# Minibinder edits at the acylphosphatase interface

The target is a bacterial acylphosphatase.

Target sequence: MEARAEIIVNGLVQGVGFRYFVYREAQSLGLNGFVKNLYTGEVLTVVEGDKALIEELIKKIKIGPMHASVKNCFVNWQETKNEFDDFNIR

Starting binder sequence: HLNSKEIQKLKKEFAKLLPEADNLLDKSLEVSKKLPKKYFDQVMKYYEEMPQIQQIYKKGDIEKAVEKMKNLIEKAKKFLKIMESQ

Backbone model:
């Protein structure tokens, strides 16, 4: 089942290698989209692919890399737009 | 061989180096997007070193992790200067 999710995390999530962590995990799962730092101090991930694999990515994001501290993870599920052909750090 | 106080000092140093490296690589990534793909590929190789260094830290070799993070920052600074000269 193809899906799209917009995922926002807050906490100690910038300056700790979070974007590369998400990039690597998304690549490993074969998911497409991007991850970026928001001005608010949050990290945004926009991802498309198999819904079960997106759910696995969300579990990884809630953990984060070693030096991160994820306080909250907000997920907005959407219909896929098929707008990505790879996963990038923005 | 290192006592608890020495280890804590190194952990505090690493905590300062980690965001420095992340910010440097973020800037490098932005600059590389305006250049041929080979520059982006090299920046991503530097990004790949980050989790490797963090794993060394996790395994308890804090001194080696600090040394490697300093090396990464040095290399990335030099590469950023090269990219900015393009």
């Amino acid at each position: 089942m193809e899906a799209r999710a917009e995922i926002i995390v807050n906490g100690l999530v910038q300056g700790v290698g979070f974007r590369y962590f998400v990039y690597r995990e998304a690549q490993s799962l074969g998911l497409n989209g991007f991850v970026k730092n928001l001005y608010t101090g949050e990290v945004l991930t926009v991802v498309e692919g198999d819904k079960a694999l997106i759910e696995e990515l969300i579990k990884k994001i809630k953990i984060g890399p070693m030096h991160a501290s994820v306080k909250n993870c907000f997920v907005n599920w959407q219909e896929t737009k098929n707008e990505f052909d790879d996963f990038n750090i923005r | 061989h290192l006592n608890s106080k020495e280890i804590q000092k190194l952990k505090k140093e690493f905590a300062k180096l980690l965001p420095e490296a992340d910010n440097l690589l973020d800037k490098s990534l932005e600059v590389s997007k305006k250049l041929p793909k080979k520059y982006f590929d090299q920046v991503m190789k530097y990004y790949e070193e980050m989790p490797q260094i963090q794993q060394i830290y996790k395994k308890g070799d804090i001194e080696k992790a600090v040394e490697k993070m300093k090396n990464l920052i040095e290399k990335a600074k030099k590469f950023l200067k090269i990219m900015e000269s393009q």

Every structure and outcome here is a computed prediction, and none has been tested by experiment.

## The binder's second helix

Mutant 1 gives the binder glutamate in place of Tyr47 and phenylalanine in place of Tyr57, and the predicted effect is about neutral. Tyr47 lies against target Tyr20, whereas Glu47 forms a salt bridge with target Arg19. Tyr57 rests on target Met66 and His67, while Phe57 finds no lasting partner. The binder also sits differently, so these changes may reflect more than local chemistry. The starting design remains the template, the best design so far and the base for the next mutant.

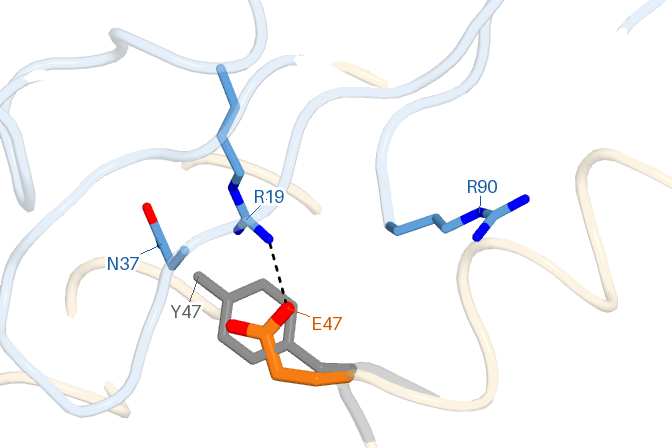
Glutamate in place of Tyr47 near target Arg19, Asn37 and Arg90, with the old binder laid onto the new pose (old side chain gray, new one orange, target residues blue). Dashes in these pictures mark polar contacts in a single prediction; some don't hold up in repeat predictions, and the text doesn't count them.

Mutant 2, with valine in place of Met44 and threonine in place of Tyr57, is a large predicted loss. In the template, Met44 reaches target Tyr20 and Tyr23, and Tyr57 covers target Met66 and His67. The mutant cannot be placed reliably on the target. Both replacements are short and β-branched and may fall short of these surfaces, though either could be responsible.

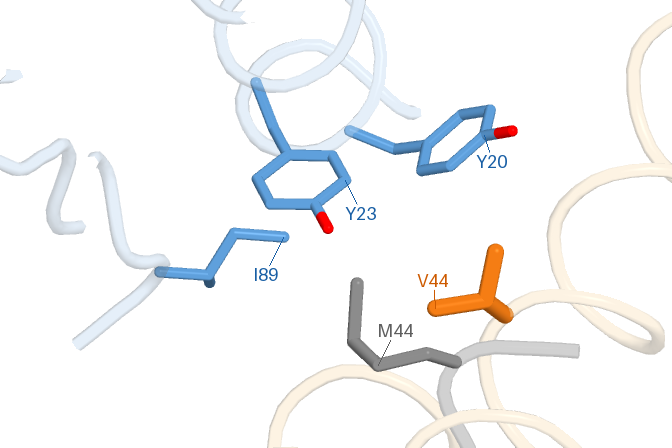
Valine in place of Met44, beside target Tyr20, Tyr23 and Ile89.

## The target's Gly15 loop, Arg19 and Met66

Mutant 3 has tyrosine in place of Asp22 and leucine in place of Lys58, and the modelled interface improves. Asp22 hydrogen-bonds to the backbone of target Gly15 and Gly17 and pairs with target Arg19. Tyr22 trades these polar contacts for a ring lying along target Gly15, Val16 and Gly17. Leu58 touches target Met66 as lysine does, and a nonpolar side chain plausibly suits methionine better. Elsewhere, binder Glu30 picks up a salt bridge to Arg19 and binder Lys33 comes close to that same positive charge, while binder Phe14, Leu18 and Pro19 give up some packing. Both edits enter the template, their separate contributions unknown.

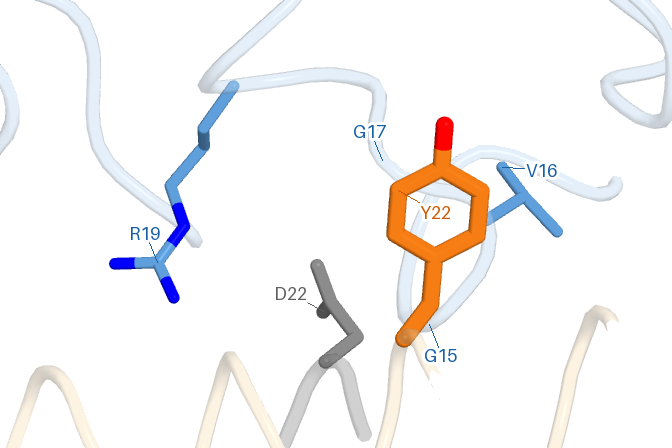
Tyrosine in place of Asp22, with target Gly15, Val16, Gly17 and Arg19.

With glutamine in place of Glu30 and phenylalanine in place of Gln54, mutant 4 has a strongly negative predicted effect. The template's Glu30 pairs with target Arg19, and its Gln54 lies against target Met66. No dependable arrangement emerges for the mutant. The missing charge or the bulk of a rigid ring beside Met66 could each account for this.

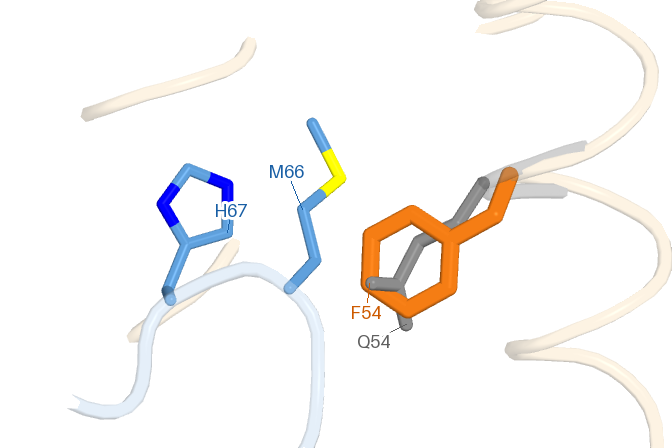
Phenylalanine in place of Gln54 near target Met66 and His67, with the mutant overlaid on the template's pose.

Mutant 5 carries phenylalanine in place of both Tyr22 and Asp26, and the modelled interface deteriorates sharply. One edit strips the hydroxyl from the ring on the target's Gly15 loop, and the other removes a salt bridge to target Arg19. The binder's position becomes uncertain, perhaps because paired nonpolar rings are a poor match for exposed backbone and an arginine.

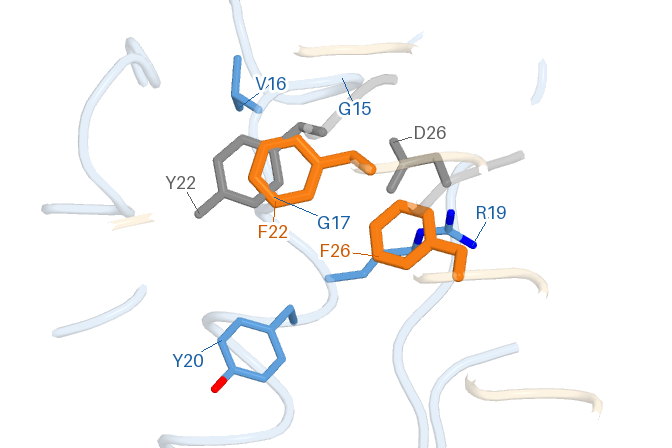
Phenylalanine in place of Tyr22 and Asp26, with target Gly15 to Gly17, Arg19 and Tyr20.

Aspartate in place of Tyr22 and methionine in place of Gln54 give mutant 6 a large predicted loss. In the template these positions meet the target's Gly15 loop and Met66 respectively, but the mutant has no trustworthy placement. Since the starting design accommodates Asp22, suspicion leans toward Met54, which lacks glutamine's hydrogen-bonding amide. The pair does not settle the question.

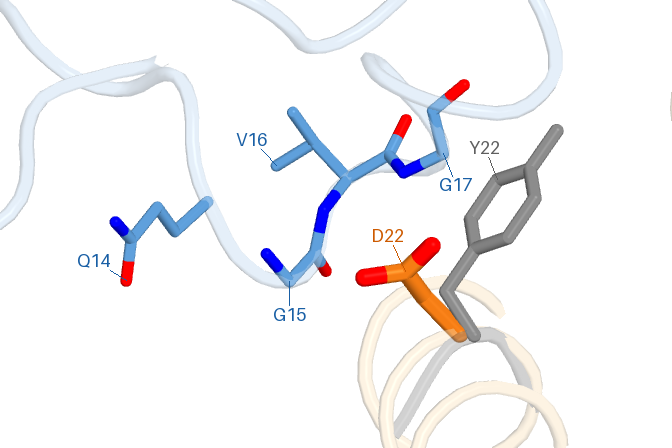
Aspartate in place of Tyr22 near target Gln14 to Gly17, with the mutant overlaid on the template's pose.

Mutant 7 puts glycine in place of Asp26 and lysine in place of Phe40, and the predicted effect is strongly negative. Asp26 forms a salt bridge with target Arg19, which glycine cannot do, while Phe40 has no consistent contact with the target. The resulting complex is too uncertain to read. This particular template may depend on Asp26 to engage Arg19, although a cost from Lys40 is also possible.

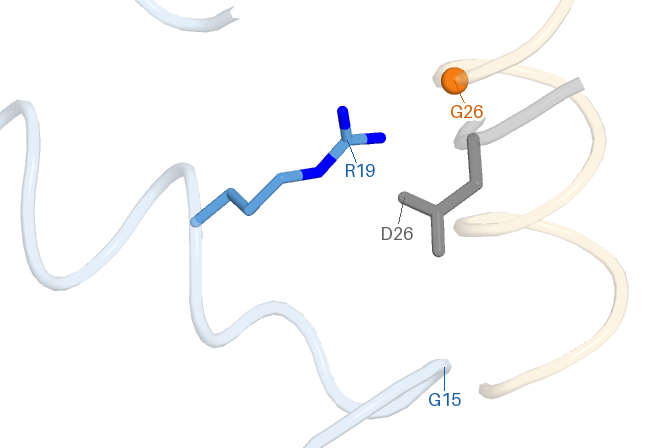
Glycine in place of Asp26, with target Gly15 and Arg19.

In mutant 8, tryptophan in place of Tyr22 and isoleucine in place of Tyr47 bring a large predicted loss. Trp22 keeps tyrosine's contacts along target Gly15 to Gly17 and extends to target Tyr20. Ile47 still touches Tyr20, and binder Glu48 gains packing there too. The contacts do not explain the loss, which shows that touching more of the target need not improve a design.

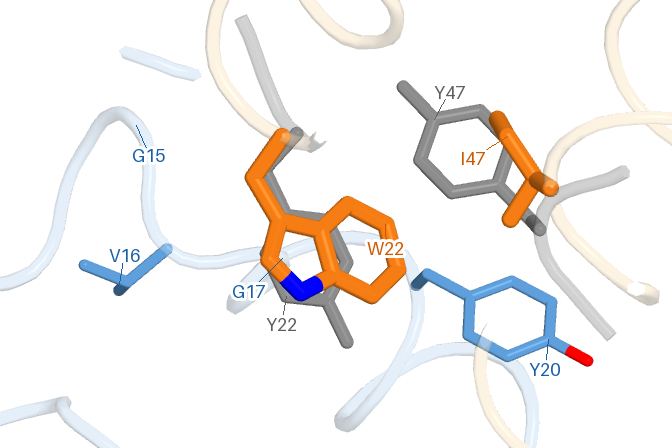
Tryptophan in place of Tyr22 and isoleucine in place of Tyr47, with target Gly15 to Gly17 and Tyr20.

Mutant 9 has methionine in place of Leu18 and aspartate in place of Tyr22, and the modelled interface deteriorates. Met18 meets target His67 just as leucine does. Asp22 pairs with target Arg19 but touches only Gly15 of the stretch that tyrosine covers. Binder Glu30 loses its bridge to Arg19 and binder Met44 leaves target Ile89. These losses may outweigh the additions, which include a hydrogen bond from binder Gln54 to the backbone of target Val16.

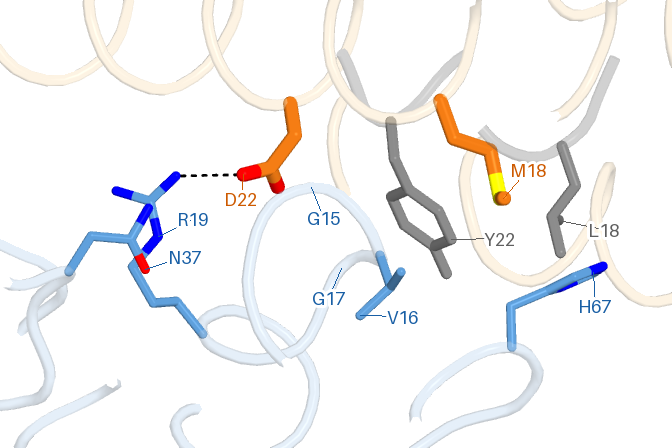
Aspartate in place of Tyr22 and methionine in place of Leu18, near target Gly15 to Gly17, Arg19 and His67.

## The target helix at Tyr20 and Arg24

For mutant 10, with threonine in place of Leu18 and leucine in place of Glu48, the predicted effect is strongly negative. Thr18 preserves the contact with target His67. Glu48 hydrogen-bonds to target Tyr20 and forms a salt bridge with target Arg24, whereas Leu48 only grazes them. A hydrocarbon side chain can make neither polar interaction, which is a likely cause, though Thr18 may contribute.

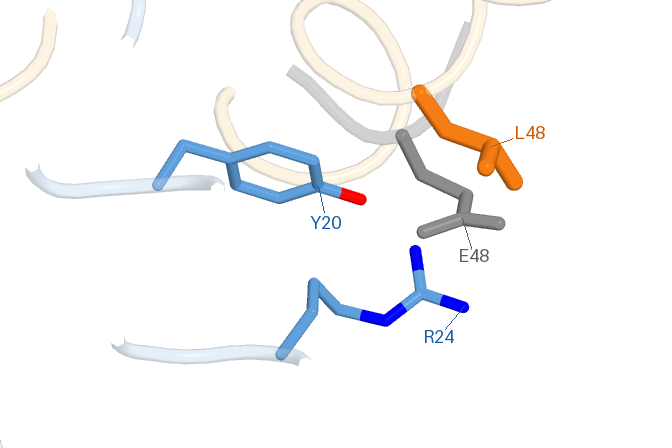
Leucine in place of Glu48, beside target Tyr20 and Arg24.

Mutant 11 combines arginine in place of Leu29 with methionine in place of Glu48, and the modelled interface deteriorates severely. Leu29 makes a hydrophobic contact with target Ile89, and Glu48 makes polar ones with target Tyr20 and Arg24. The mutant settles into no clear position. Adding charge at a nonpolar contact and removing it from a charged one are both plausible mismatches.

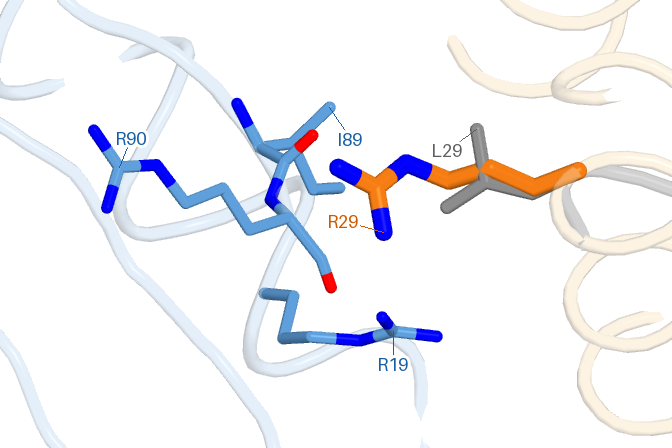
Arginine in place of Leu29 near target Arg19, Ile89 and Arg90, with the mutant overlaid on the template's pose.

Mutant 12 has tyrosine in place of Pro51 and is a large predicted gain. Proline scarcely reaches target Arg24, while tyrosine lies against it, offering a broad aromatic face of the kind that suits arginine. Replacing proline may also steady the binder's second helix by restoring a backbone NH. The edit is made alone, so the gain belongs to it, and Tyr51 joins the template.

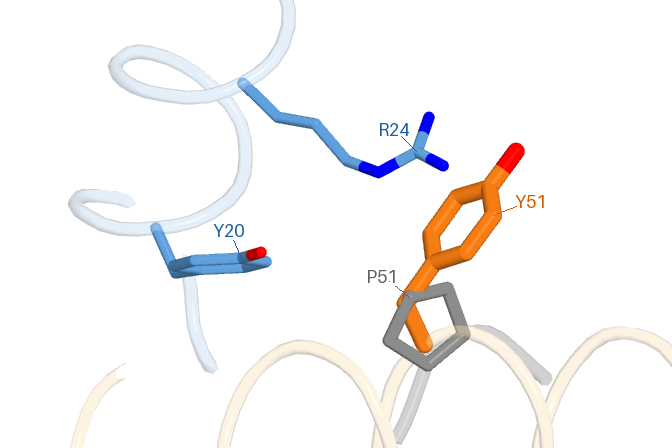
Tyrosine in place of Pro51, beside target Tyr20 and Arg24.

## The binder's first helix along the target loops

With lysine in place of Pro19 and aspartate in place of Tyr22, mutant 13 has a positive predicted effect. Pro19 only brushes target Gly15, but Lys19 makes a backbone-to-backbone hydrogen bond with it, so losing proline may matter more than gaining charge. Asp22 exchanges the ring's packing along the loop for a hydrogen bond to the Gly15 backbone and a salt bridge to target Arg19, while still touching Gly15. Binder Leu18 gains target Val16, binder Tyr47 gains target Ile89, and binder Glu30 and Lys33 leave Arg19. Both edits are carried forward. Asp22 also appears in mutants 6 and 9, which suggests that the outcome depends on the residues accompanying it.

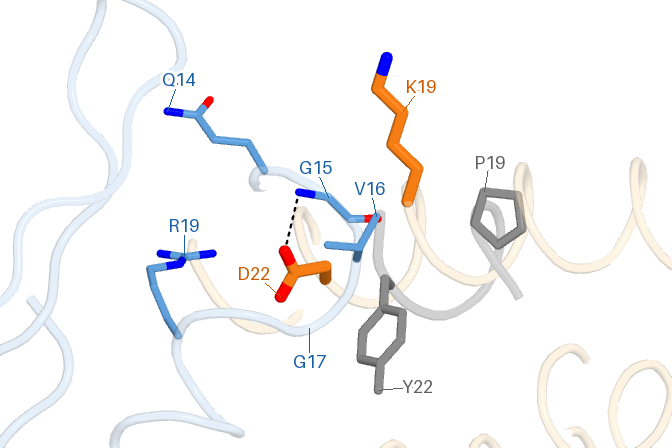
Aspartate in place of Tyr22 and lysine in place of Pro19, with target Gln14 to Gly17 and Arg19.

Mutant 14 puts lysine in place of Leu18 and alanine in place of Tyr51, for a large predicted loss. Leu18 now nestles against target Val16 and His67, and Tyr51 covers target Tyr20 and Arg24, hydrogen-bonding to the latter. The mutant's placement is unreliable. Alanine removes the ring favored in mutant 12, and lysine brings a charge beside nonpolar Val16, so both edits may hurt.

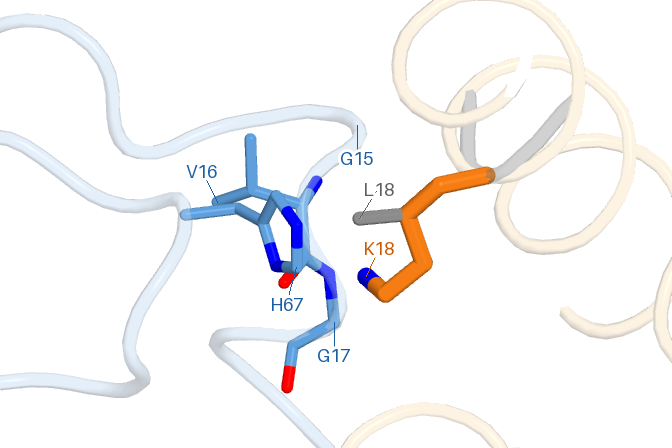
Lysine in place of Leu18 near target Gly15 to Gly17 and His67, with the mutant overlaid on the template's pose.

Phenylalanine in place of Leu18 and valine in place of Leu29 make the modelled interface of mutant 15 deteriorate greatly. Phe18 keeps target Val16 and His67 and adds Gly17, while the shorter Val29 almost loses target Ile89. The hydrogen bonds from binder Lys19 to target Gly15 and from binder Tyr51 to target Arg24 disappear, and binder Met44 trades target Tyr20 for Ile89. More bulk at one position and less at the other may shift how the helix sits.

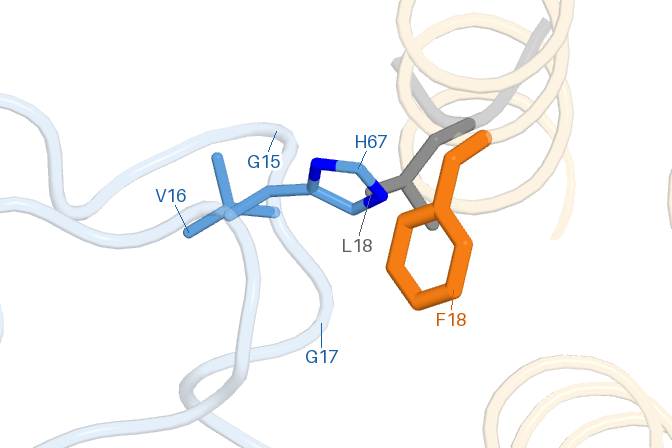
Phenylalanine in place of Leu18, with target Gly15 to Gly17 and His67.

## Around target Arg19, Asn88 and Ile89

Mutant 16 again has glycine in place of Asp26 and lysine in place of Phe40, and on this template the modelled interface improves. Gly26 gives up the salt bridge to target Arg19 and hardly contacts it. Lys40 hydrogen-bonds to target Asn88, where Phe40 has no regular partner. Binder Asp22 adds hydrogen bonds to the backbone of target Val16 and Gly17, and binder Lys19 settles against target Gly15. The contrast with mutant 7 may arise because Asp22 now engages Arg19, making Asp26 dispensable, although the template has also acquired Lys19 and Tyr51. Both edits are kept.

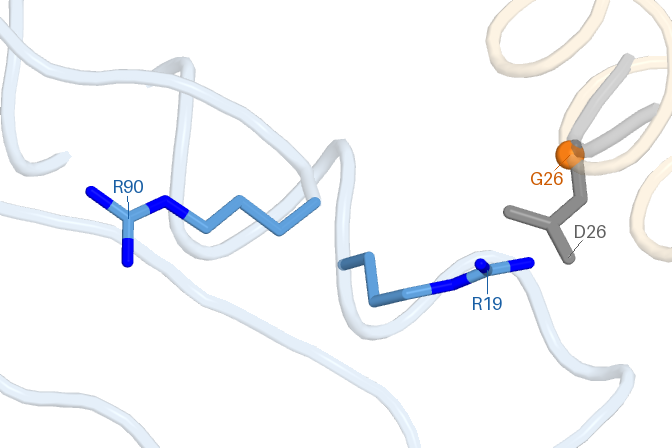
Glycine in place of Asp26, with target Arg19 and Arg90.

Mutant 17, with methionine in place of Leu18 and arginine in place of Leu29, is a predicted loss. Met18 holds on to target Val16 but loses His67. Arg29 still lies against target Ile89 and adds a hydrogen bond to its backbone. That bond apparently fails to offset the losses, which include the hydrogen bonds from binder Lys40 to target Asn88 and from binder Tyr51 to target Arg24.

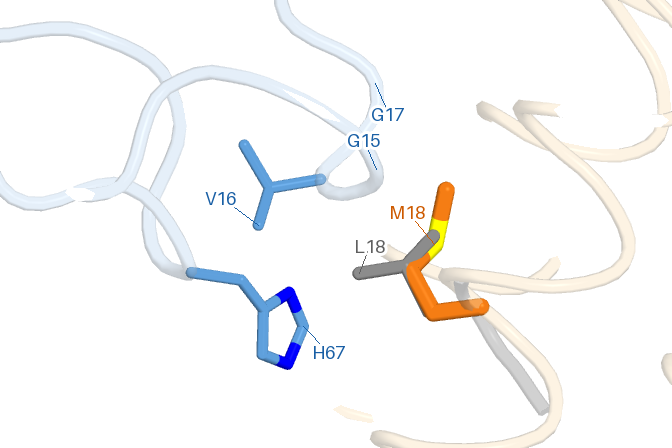
Methionine in place of Leu18, with target Gly15 to Gly17 and His67.

## Target Tyr20 and Tyr23

Serine in place of Met44 and isoleucine in place of Tyr47 give mutant 18 a strongly negative predicted effect. Met44 spans target Tyr20 and Tyr23, and Tyr47 spans target Tyr20 and Ile89. Without them, the binder has no well-defined seat. A small polar serine and a shorter, branched isoleucine probably cover too little of this largely hydrophobic patch.

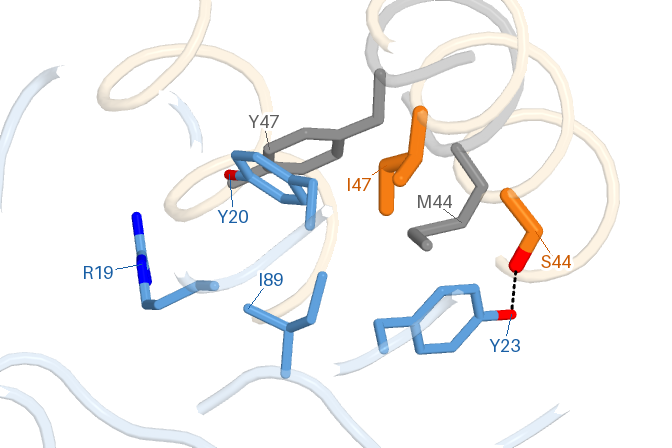
Isoleucine in place of Tyr47 and serine in place of Met44, with target Arg19, Tyr20, Tyr23 and Ile89.

Mutant 19 carries tyrosine in place of both Leu18 and Met44, and the modelled interface deteriorates sharply. Tyr18 keeps target Val16 but swaps His67 for Gly17. Tyr44 keeps target Tyr23 but leaves Tyr20 for Ile89, hydrogen-bonding to its backbone. Binder Lys19 and Tyr51 lose their hydrogen bonds to the target, and binder Glu48 loses its packing against Tyr20. The rigid rings seem to make their new contacts at the expense of the surrounding fit.

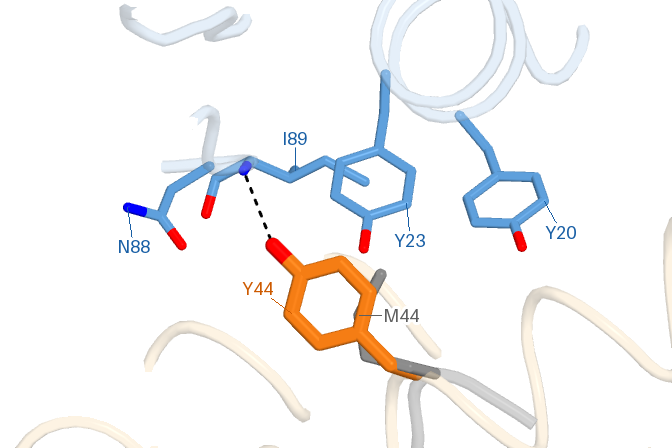
Tyrosine in place of Met44, with target Tyr20, Tyr23, Asn88 and Ile89.

## The whole interface

The best design overall is mutant 16, a large predicted gain over the start, with a confidently modelled interface. It has lysine in place of Pro19, glycine in place of Asp26, lysine in place of Phe40, tyrosine in place of Pro51 and leucine in place of Lys58.

Final binder sequence: HLNSKEIQKLKKEFAKLLKEADNLLGKSLEVSKKLPKKYKDQVMKYYEEMYQIQQIYLKGDIEKAVEKMKNLIEKAKKFLKIMESQ

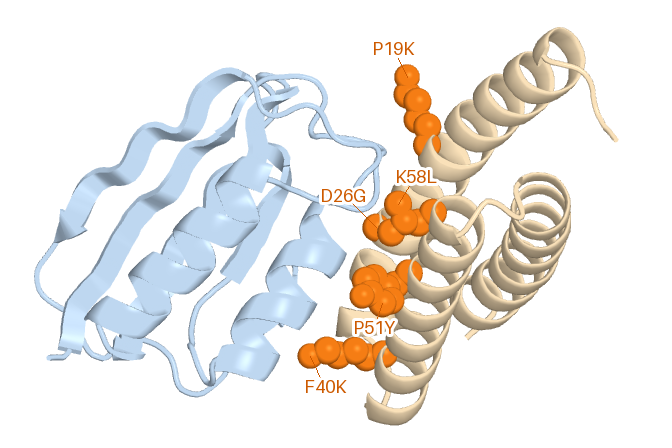
The final complex, with the target pale blue, the binder pale orange and the side chains that differ from the start as orange spheres.

On the binder's first helix, the predictions favor a close polar fit to the target's Gly15 loop. Asp22 hydrogen-bonds to the loop backbone and pairs with target Arg19, in company with a non-proline residue at 19. In that setting, glycine at 26 is favored together with a lysine at 40 that reaches target Asn88. Medium-sized hydrophobic side chains flank the loop contact, with Leu18 against target Val16 and His67 and Leu29 against target Ile89.

On the second helix, the clearest preference is tyrosine at 51, against target Tyr20 and Arg24, which binder Glu48 also engages through its carboxylate. Flexible Met44 and aromatic Tyr47 together cover target Tyr20, Tyr23 and Ile89. Polar Gln54 hydrogen-bonds to target Val16 and His67, while Tyr57 and Leu58 offer nonpolar surface to target Met66.

The predictions favor avoiding proline at 51, nonpolar replacements at 48 and 54, positive charge at 18 and 29, and either smaller or bulkier side chains at 18 and 44. Apart from position 51, these preferences rest on paired edits, and they may change with the surrounding sequence.